# Reading an antibody interface with a DUF1330 protein

An arginine on one of the target's helices meets two loops of the starting antibody's light chain at once. The target is a DUF1330 domain-containing protein from Pseudomonadota, and the binder is an antibody Fv.

Target sequence: MPVLNFSYATIKDSAAFQDYVRKAAELMQNHNIETVVRGTYRTTLRGNEKIRHVTAVFRYPDLENALRFYNSSAYRDLIPLRDAACEMEIQFYDE

Starting design: VH: QVQLVQSGAEVKKPGSSVKVSCKASGGSISYSIVSWVRQAPGQGLEYLGYIFPQFDLTNYNEKFKGRVTITADKSTSTAYMELSSLRSEDTAVYYCARVPFLLFPKVTNENVWGQGTMVTVSS VL: DVVMTQSPLSLPVTLGQPASISCRSSQSLVDPYGDTDLNWFQQRPGQSPRRLIYKVSNRDSGVPDRFSGSGSGTDFTLKISRVEAEDVGVYYCMQDVNFLWTFGQGTKLEIK

All structures and changes in binding described here are computed, and none has been confirmed by measurement. Binder residues are marked HC (heavy chain) or LC (light chain), and unmarked residues belong to the target. Numbering is sequential along each chain and follows no antibody scheme.

The arginine is Arg68, and its helical neighbours include Leu63, Glu64, Leu67 and Asn71. Each trial alters the incumbent, the best design so far, and is compared with it. Substitutions carry forward only when their variant becomes the incumbent.

## Trial 1

HC Phe101 in CDR-H3 rests against Leu67 and Asn71, while LC Asn98 in CDR-L3 grazes Glu64 and Arg68. What does HC F101Y + LC N98D do?

Prediction: There is no clear change, and the starting design stays. The variant cannot be placed reliably on the target, so the roles of the added hydroxyl and charge are uncertain.

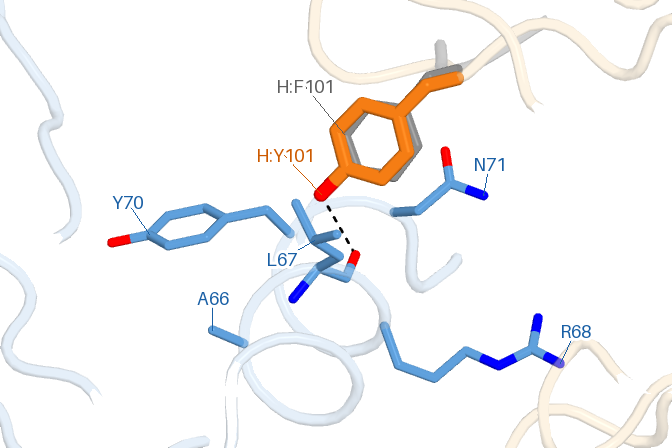
HC F101Y is shown with the old side chain gray, the new one orange, and target residues including Leu67 and Asn71 blue. Throughout, dashed lines are the polar contacts of just the one model drawn; some don't hold up in repeat predictions, and the text doesn't count them.

## Trial 2

What if HC F101L replaces the same ring, beside Leu67 and Asn71, with a smaller aliphatic group?

Prediction: The modelled interface improves, making this the incumbent. Leucine keeps both contacts and may fit the space more easily. Elsewhere, LC Asn98 gains a hydrogen bond to Arg68, while HC Tyr50 loses one to Glu64.

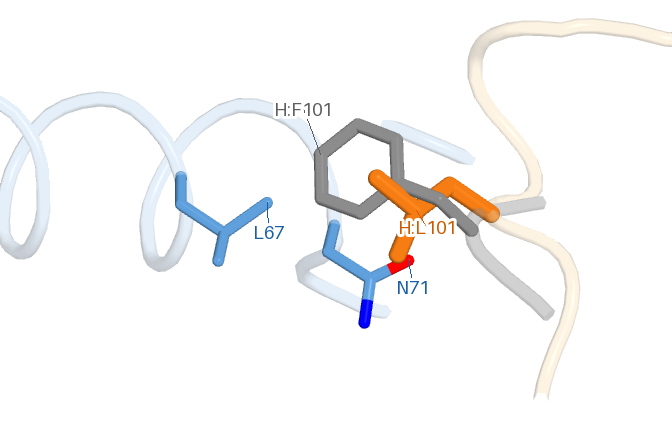
HC F101L is shown beside Leu67 and Asn71.

## Trial 3

HC Phe52 in CDR-H2 also lies against Leu67. How does HC F52I fare?

Prediction: The effect is about neutral, and phenylalanine stays. Isoleucine hardly reaches Leu67, and HC Leu101 loses its packing. New hydrogen bonds from other binder residues to Arg76 and Ser73 may compensate.

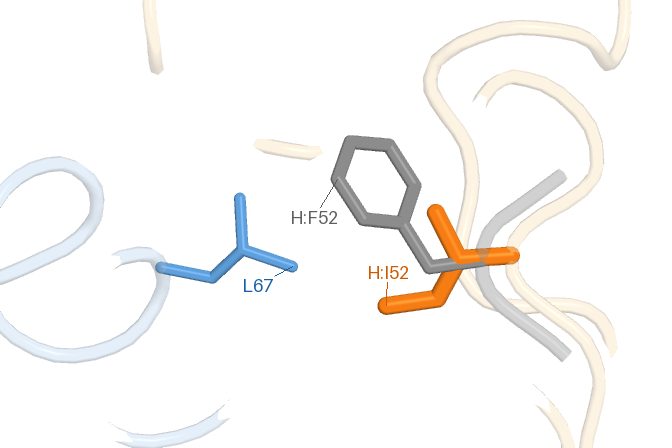
HC F52I is shown beside Leu67.

## Trial 4

In the incumbent, neither LC Asp37 in CDR-L1 nor LC Leu100 in CDR-L3 touches the target consistently. What follows from LC D37H + L100R?

Prediction: The effect is positive, and both substitutions enter the incumbent. LC His37 settles against Arg68, and HC Tyr50 regains its bond to Glu64. LC Arg100 has no stable partner in this model. The new contacts may explain the gain, but neither substitution can be credited alone.

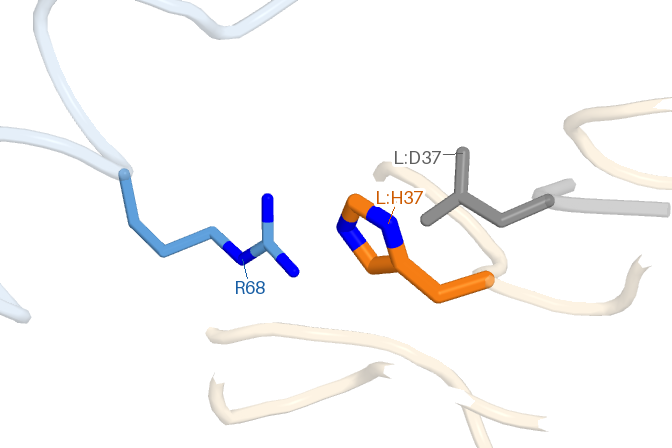
LC D37H is shown beside Arg68.

## Trial 5

HC Leu102 in CDR-H3 touches Asn71 and Arg76 and hydrogen-bonds to both through its backbone. What does HC L102Y bring?

Prediction: The modelled interface deteriorates. Tyrosine still lies against Arg76 but loses the backbone bond to it, along with the packing on Asn71. The bulky ring probably shifts the loop.

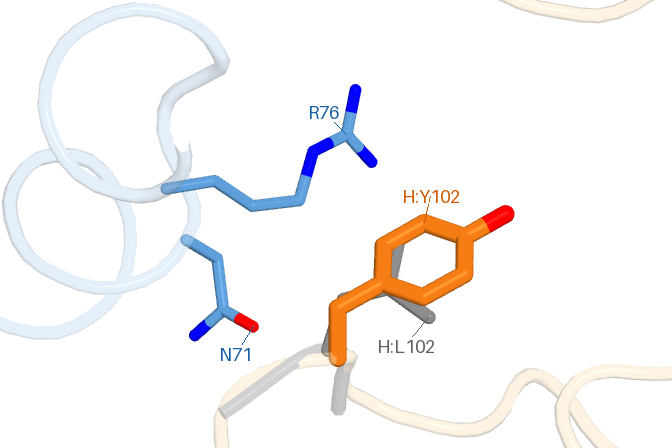
HC L102Y is shown with Asn71 and Arg76.

## Trial 6

LC Asp35 in CDR-L1 and LC Lys55 in CDR-L2 hydrogen-bond to Ser73, while LC Phe99 in CDR-L3 covers Glu64, Leu67 and Arg68. What happens with LC D35N + K55S + F99K?

Prediction: The effect is strongly negative, and no dependable bound structure emerges. Replacing a ring with a charge beside nonpolar Leu67 is a plausible cost, though the other substitutions may contribute.

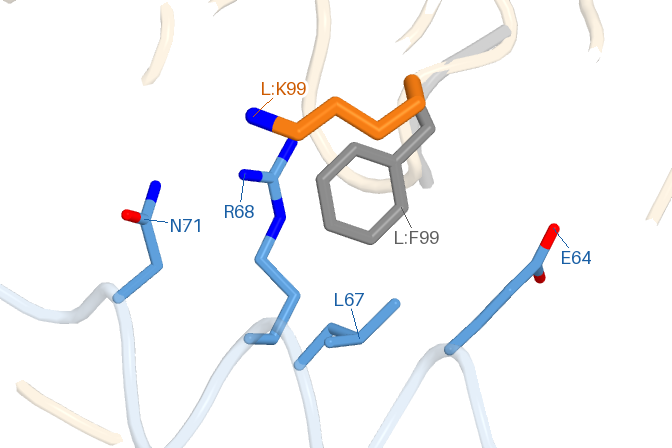
LC F99K is laid onto the earlier design's pose, beside Glu64, Leu67, Arg68 and Asn71.

## Trial 7

HC Tyr50 in CDR-H2 hydrogen-bonds to Glu64, and HC Pro105 in CDR-H3 meets Arg76 and Ile79. LC Tyr33 in CDR-L1 nestles among the target's His31, Ile33, Asn65, Arg68 and Phe69. How does HC Y50H + HC P105V + LC Y33Q compare?

Prediction: The modelled interface deteriorates sharply. The variant's placement is too uncertain to assign contacts. Lost aromatic surface and a less constrained CDR-H3 are both possible causes.

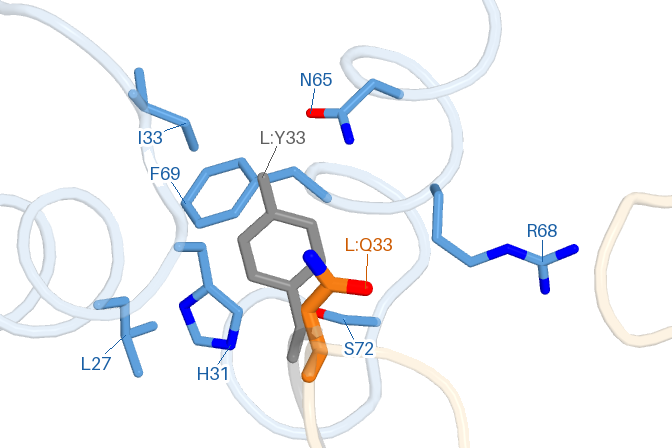
LC Y33Q is shown among target residues including His31, Asn65, Arg68 and Phe69.

## Trial 8

HC Pro105 touches Ile79 and bonds to Arg76 through its backbone, while LC Asn98 only brushes Glu64 and Arg68. What comes of HC P105L + LC N98Y?

Prediction: The effect is negative. LC Tyr98 leans on Arg68, but HC Leu105 makes no lasting contact, and HC Leu102 also loses its backbone bond to Arg76. Proline may help shape this loop, although it is never changed alone.

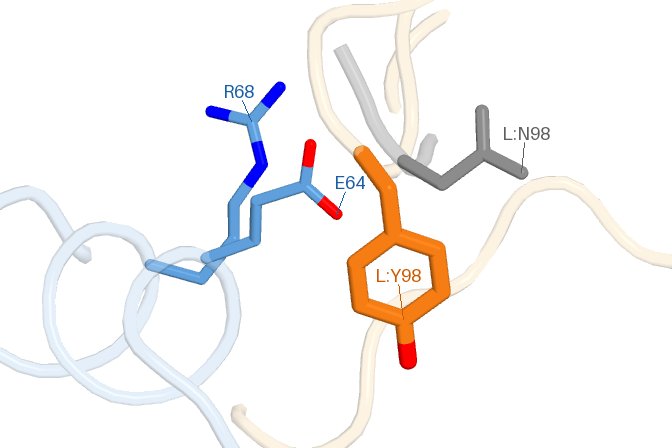
LC N98Y is shown with Glu64 and Arg68.

## Trial 9

HC Leu102 sits against Asn71 and Arg76. What if HC L102Q makes it polar?

Prediction: Little changes, and leucine stays. Glutamine preserves both backbone bonds and the packing on Arg76, though not that on Asn71. Backbone placement may matter more here than a nonpolar side chain.

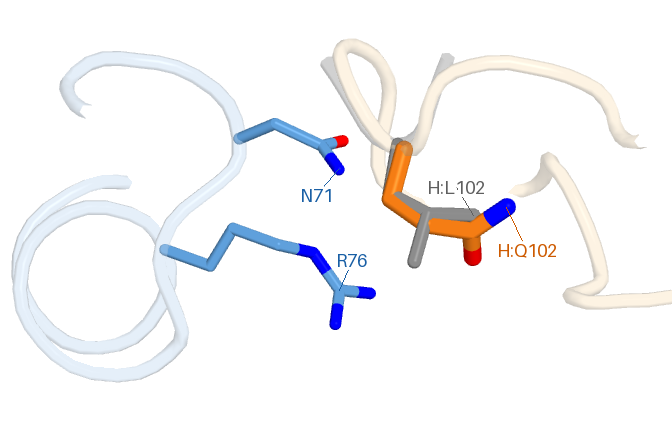
HC L102Q is shown with Asn71 and Arg76.

## Trial 10

HC Leu57 in CDR-H2 contacts Leu63. How does its isomer fare in HC L57I?

Prediction: The modelled interface deteriorates. Isoleucine still touches Leu63, and LC His37 gains a hydrogen bond to Arg68, so the contacts do not explain the loss. Branching nearer the backbone may fit less well.

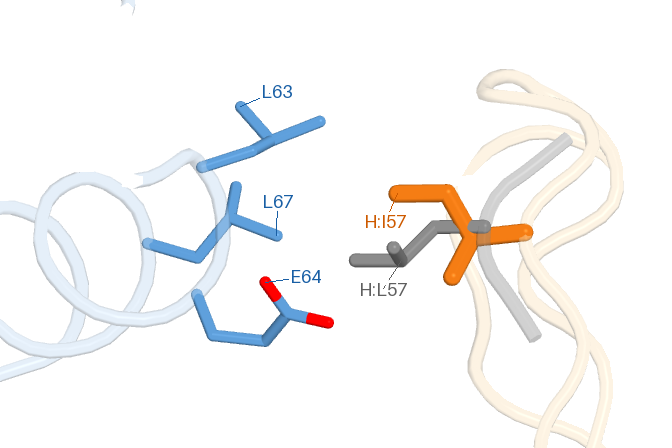
HC L57I is shown with Leu63, Glu64 and Leu67.

## Trial 11

HC Asn59 in CDR-H2 makes only glancing contact with Glu64. What does shortening it through HC N59S do?

Prediction: The effect is roughly neutral, and the incumbent stands. Serine's contact with Glu64 is similarly faint, suggesting that little depends on it.

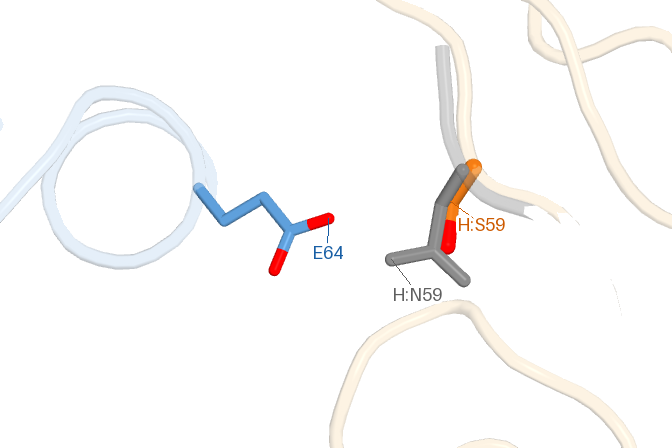
HC N59S is shown beside Glu64.

## Trial 12

The backbones of LC Pro32 in CDR-L1 and LC Val97 in CDR-L3 bond to His31 and Arg68, respectively. LC Tyr33 bonds to Asn65 and covers a patch including His31, Arg68 and Phe69. What results from LC P32S + Y33D + V97L?

Prediction: The modelled interface improves, and all three join the incumbent. LC Ser32 hydrogen-bonds to the backbone of Asn30, LC Asp33 bonds to His31 and touches Ala74, and LC Leu97 has no persistent contact.

The heavy chain adjusts too. HC Ile33 in CDR-H1 reaches Leu67, HC Phe55 in CDR-H2 reaches Ala66, and HC Leu57 reaches Glu64, while HC Leu102 loses both backbone bonds. The gain may reflect a reseating of the whole binder, with no single substitution clearly responsible.

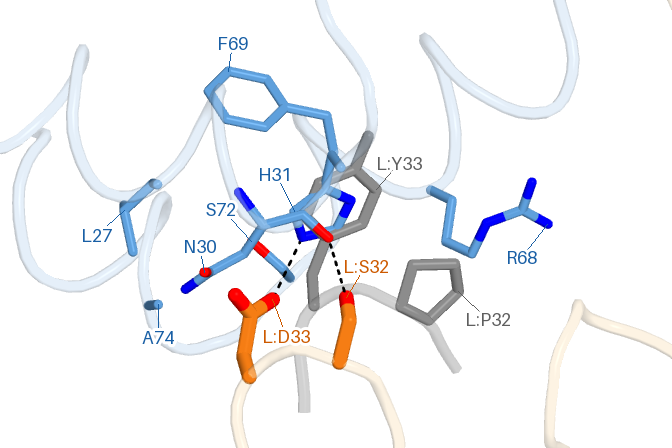
LC P32S + Y33D is shown among target residues including Asn30, His31 and Ala74.

## Trial 13

LC Arg100 now forms a salt bridge with Glu64. What is the effect of LC R100N?

Prediction: It is strongly negative. The shorter, neutral asparagine finds no steady partner. Since this is a lone substitution, it points to the charge pair as an important source of predicted affinity.

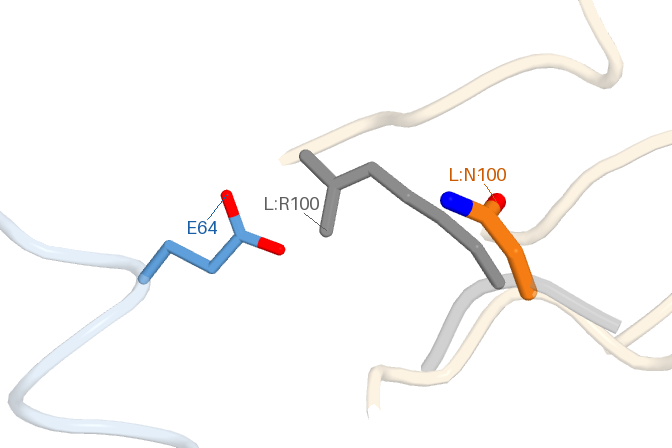
LC R100N is shown beside Glu64.

## Trial 14

HC Ile33 touches Leu67, HC Leu102 touches Arg76, and LC Phe99 spans Glu64, Leu67, Arg68 and Asn71. Where does HC I33L + HC L102K + LC F99W lead?

Prediction: The modelled interface holds about level, so the incumbent remains. HC Leu33 loses Leu67, LC Trp99 loses Asn71, and HC Lys102 puts a positive charge near Arg76. New backbone bonds to Asn71 from HC Lys102 and HC Leu103 may offset these costs.

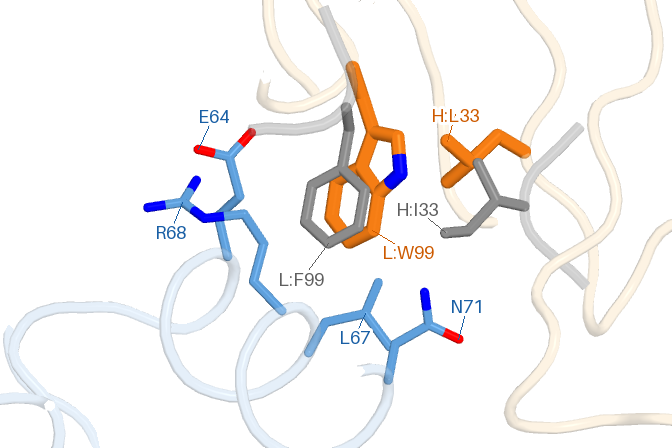
HC I33L + LC F99W is shown with Glu64, Leu67, Arg68 and Asn71.

## Trial 15

HC Leu57 now lies across Leu63, Glu64 and Leu67. How does the larger side chain of HC L57W fare?

Prediction: The modelled interface deteriorates greatly. Tryptophan retains Leu63 and Glu64 but loses Leu67. Its rigid rings probably suit the space poorly, though that lost contact hardly explains so large a drop.

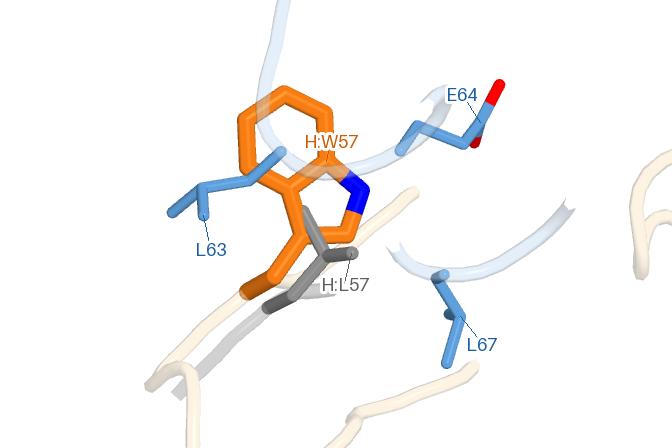
HC L57W is shown with Leu63, Glu64 and Leu67.

## Trial 16

LC Phe99 contacts Glu64, Leu67, Arg68 and Asn71. What does LC F99W do by itself?

Prediction: The effect is negative. Tryptophan gives up Asn71, HC Ile33 leaves Leu67, and HC Phe55 leaves Ala66 and Phe92. Although CDR-H3 gains bonds to Asn71, the larger ring seems to disturb heavy-chain packing. The accompanying substitutions in trial 14 may have masked this cost.

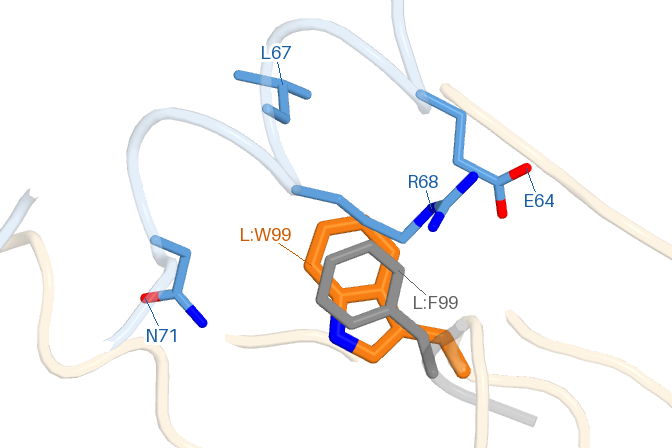
LC F99W is shown with Glu64, Leu67, Arg68 and Asn71.

## Trial 17

HC Leu102 rests on Arg76, and LC Phe99 on the helix around Leu67. What if HC L102N + LC F99Y adds polar groups to both?

Prediction: The modelled interface deteriorates. Both new residues hydrogen-bond to Asn71, but LC Tyr99 lacks the packing against Glu64 and Asn71. The bonds may not repay the cost of removing polar groups from water, and either substitution could be responsible.

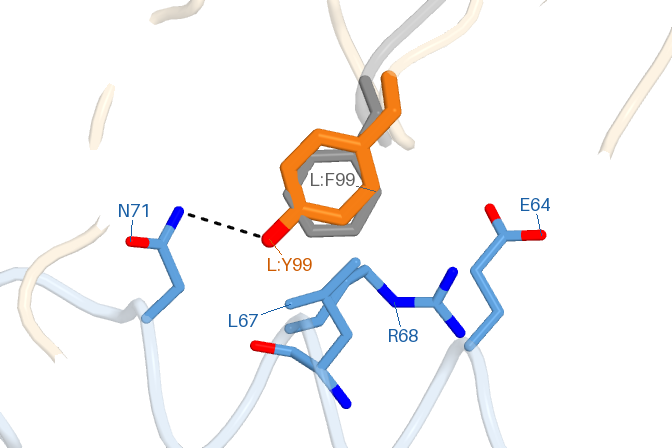
LC F99Y is shown with Glu64, Leu67, Arg68 and Asn71.

## Trial 18

LC Ser32 bonds to Asn30, LC Asp33 meets His31 and Ala74, and LC Phe99 lies between Glu64 and Asn71. How does LC S32P + D33Y + F99W, which restores two starting residues, compare?

Prediction: The effect is negative. LC Pro32 bonds to His31 again and LC Tyr33 packs broadly, but HC Ile33 and HC Phe55 lose the same contacts as in trial 16. Because LC F99W is unfavorable alone, the effect of the restored pair is unclear.

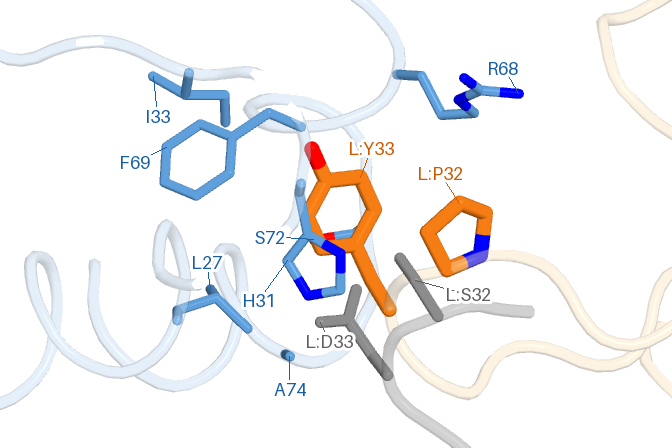
LC S32P + D33Y is shown among target residues including Leu27, His31, Arg68 and Phe69.

## The best design

The variant from trial 12 is the best overall, with predicted binding far better than that of the start. It carries HC F101L and LC P32S + Y33D + D37H + V97L + L100R, and its interface is modelled with confidence.

Final design: VH: QVQLVQSGAEVKKPGSSVKVSCKASGGSISYSIVSWVRQAPGQGLEYLGYIFPQFDLTNYNEKFKGRVTITADKSTSTAYMELSSLRSEDTAVYYCARVPLLLFPKVTNENVWGQGTMVTVSS VL: DVVMTQSPLSLPVTLGQPASISCRSSQSLVDSDGDTHLNWFQQRPGQSPRRLIYKVSNRDSGVPDRFSGSGSGTDFTLKISRVEAEDVGVYYCMQDLNFRWTFGQGTKLEIK

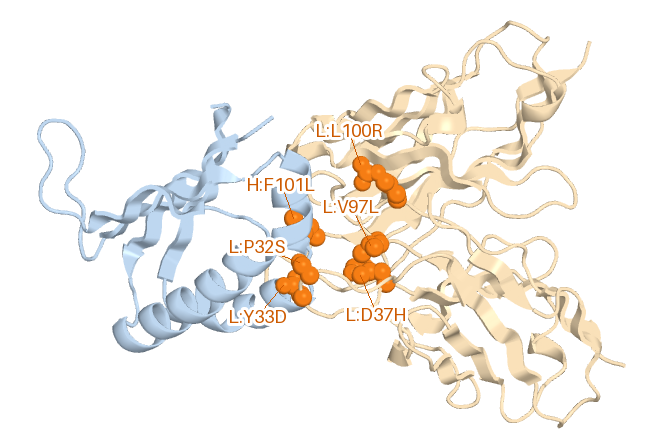
The final complex is shown with the target pale blue, the binder pale orange, and side chains that differ from the start as orange spheres.

## What this target wants

The predictions favor closely fitted nonpolar side chains around Leu63 and Leu67: leucine at HC 57 and HC 101 and phenylalanine at LC 99, supported by HC Ile33, HC Phe52 and HC Phe55. Beside this patch, they favor arginine at LC 100 to pair with Glu64, which also accepts a hydrogen bond from HC Tyr50.

At the edges, the favored design uses small polar residues at LC 32, LC 33 and LC 35 to bond with Asn30, His31 and Ser73, though their separate contributions are untested. LC Asn98 bonds to Arg68. Against Arg76, HC 102 tolerates glutamine as well as leucine.

The predictions argue against isoleucine or tryptophan at HC 57, tyrosine at HC 102, tryptophan alone at LC 99, and giving up the salt bridge to Glu64. Added bulk or an extra hydrogen bond should be weighed against the packing it may displace.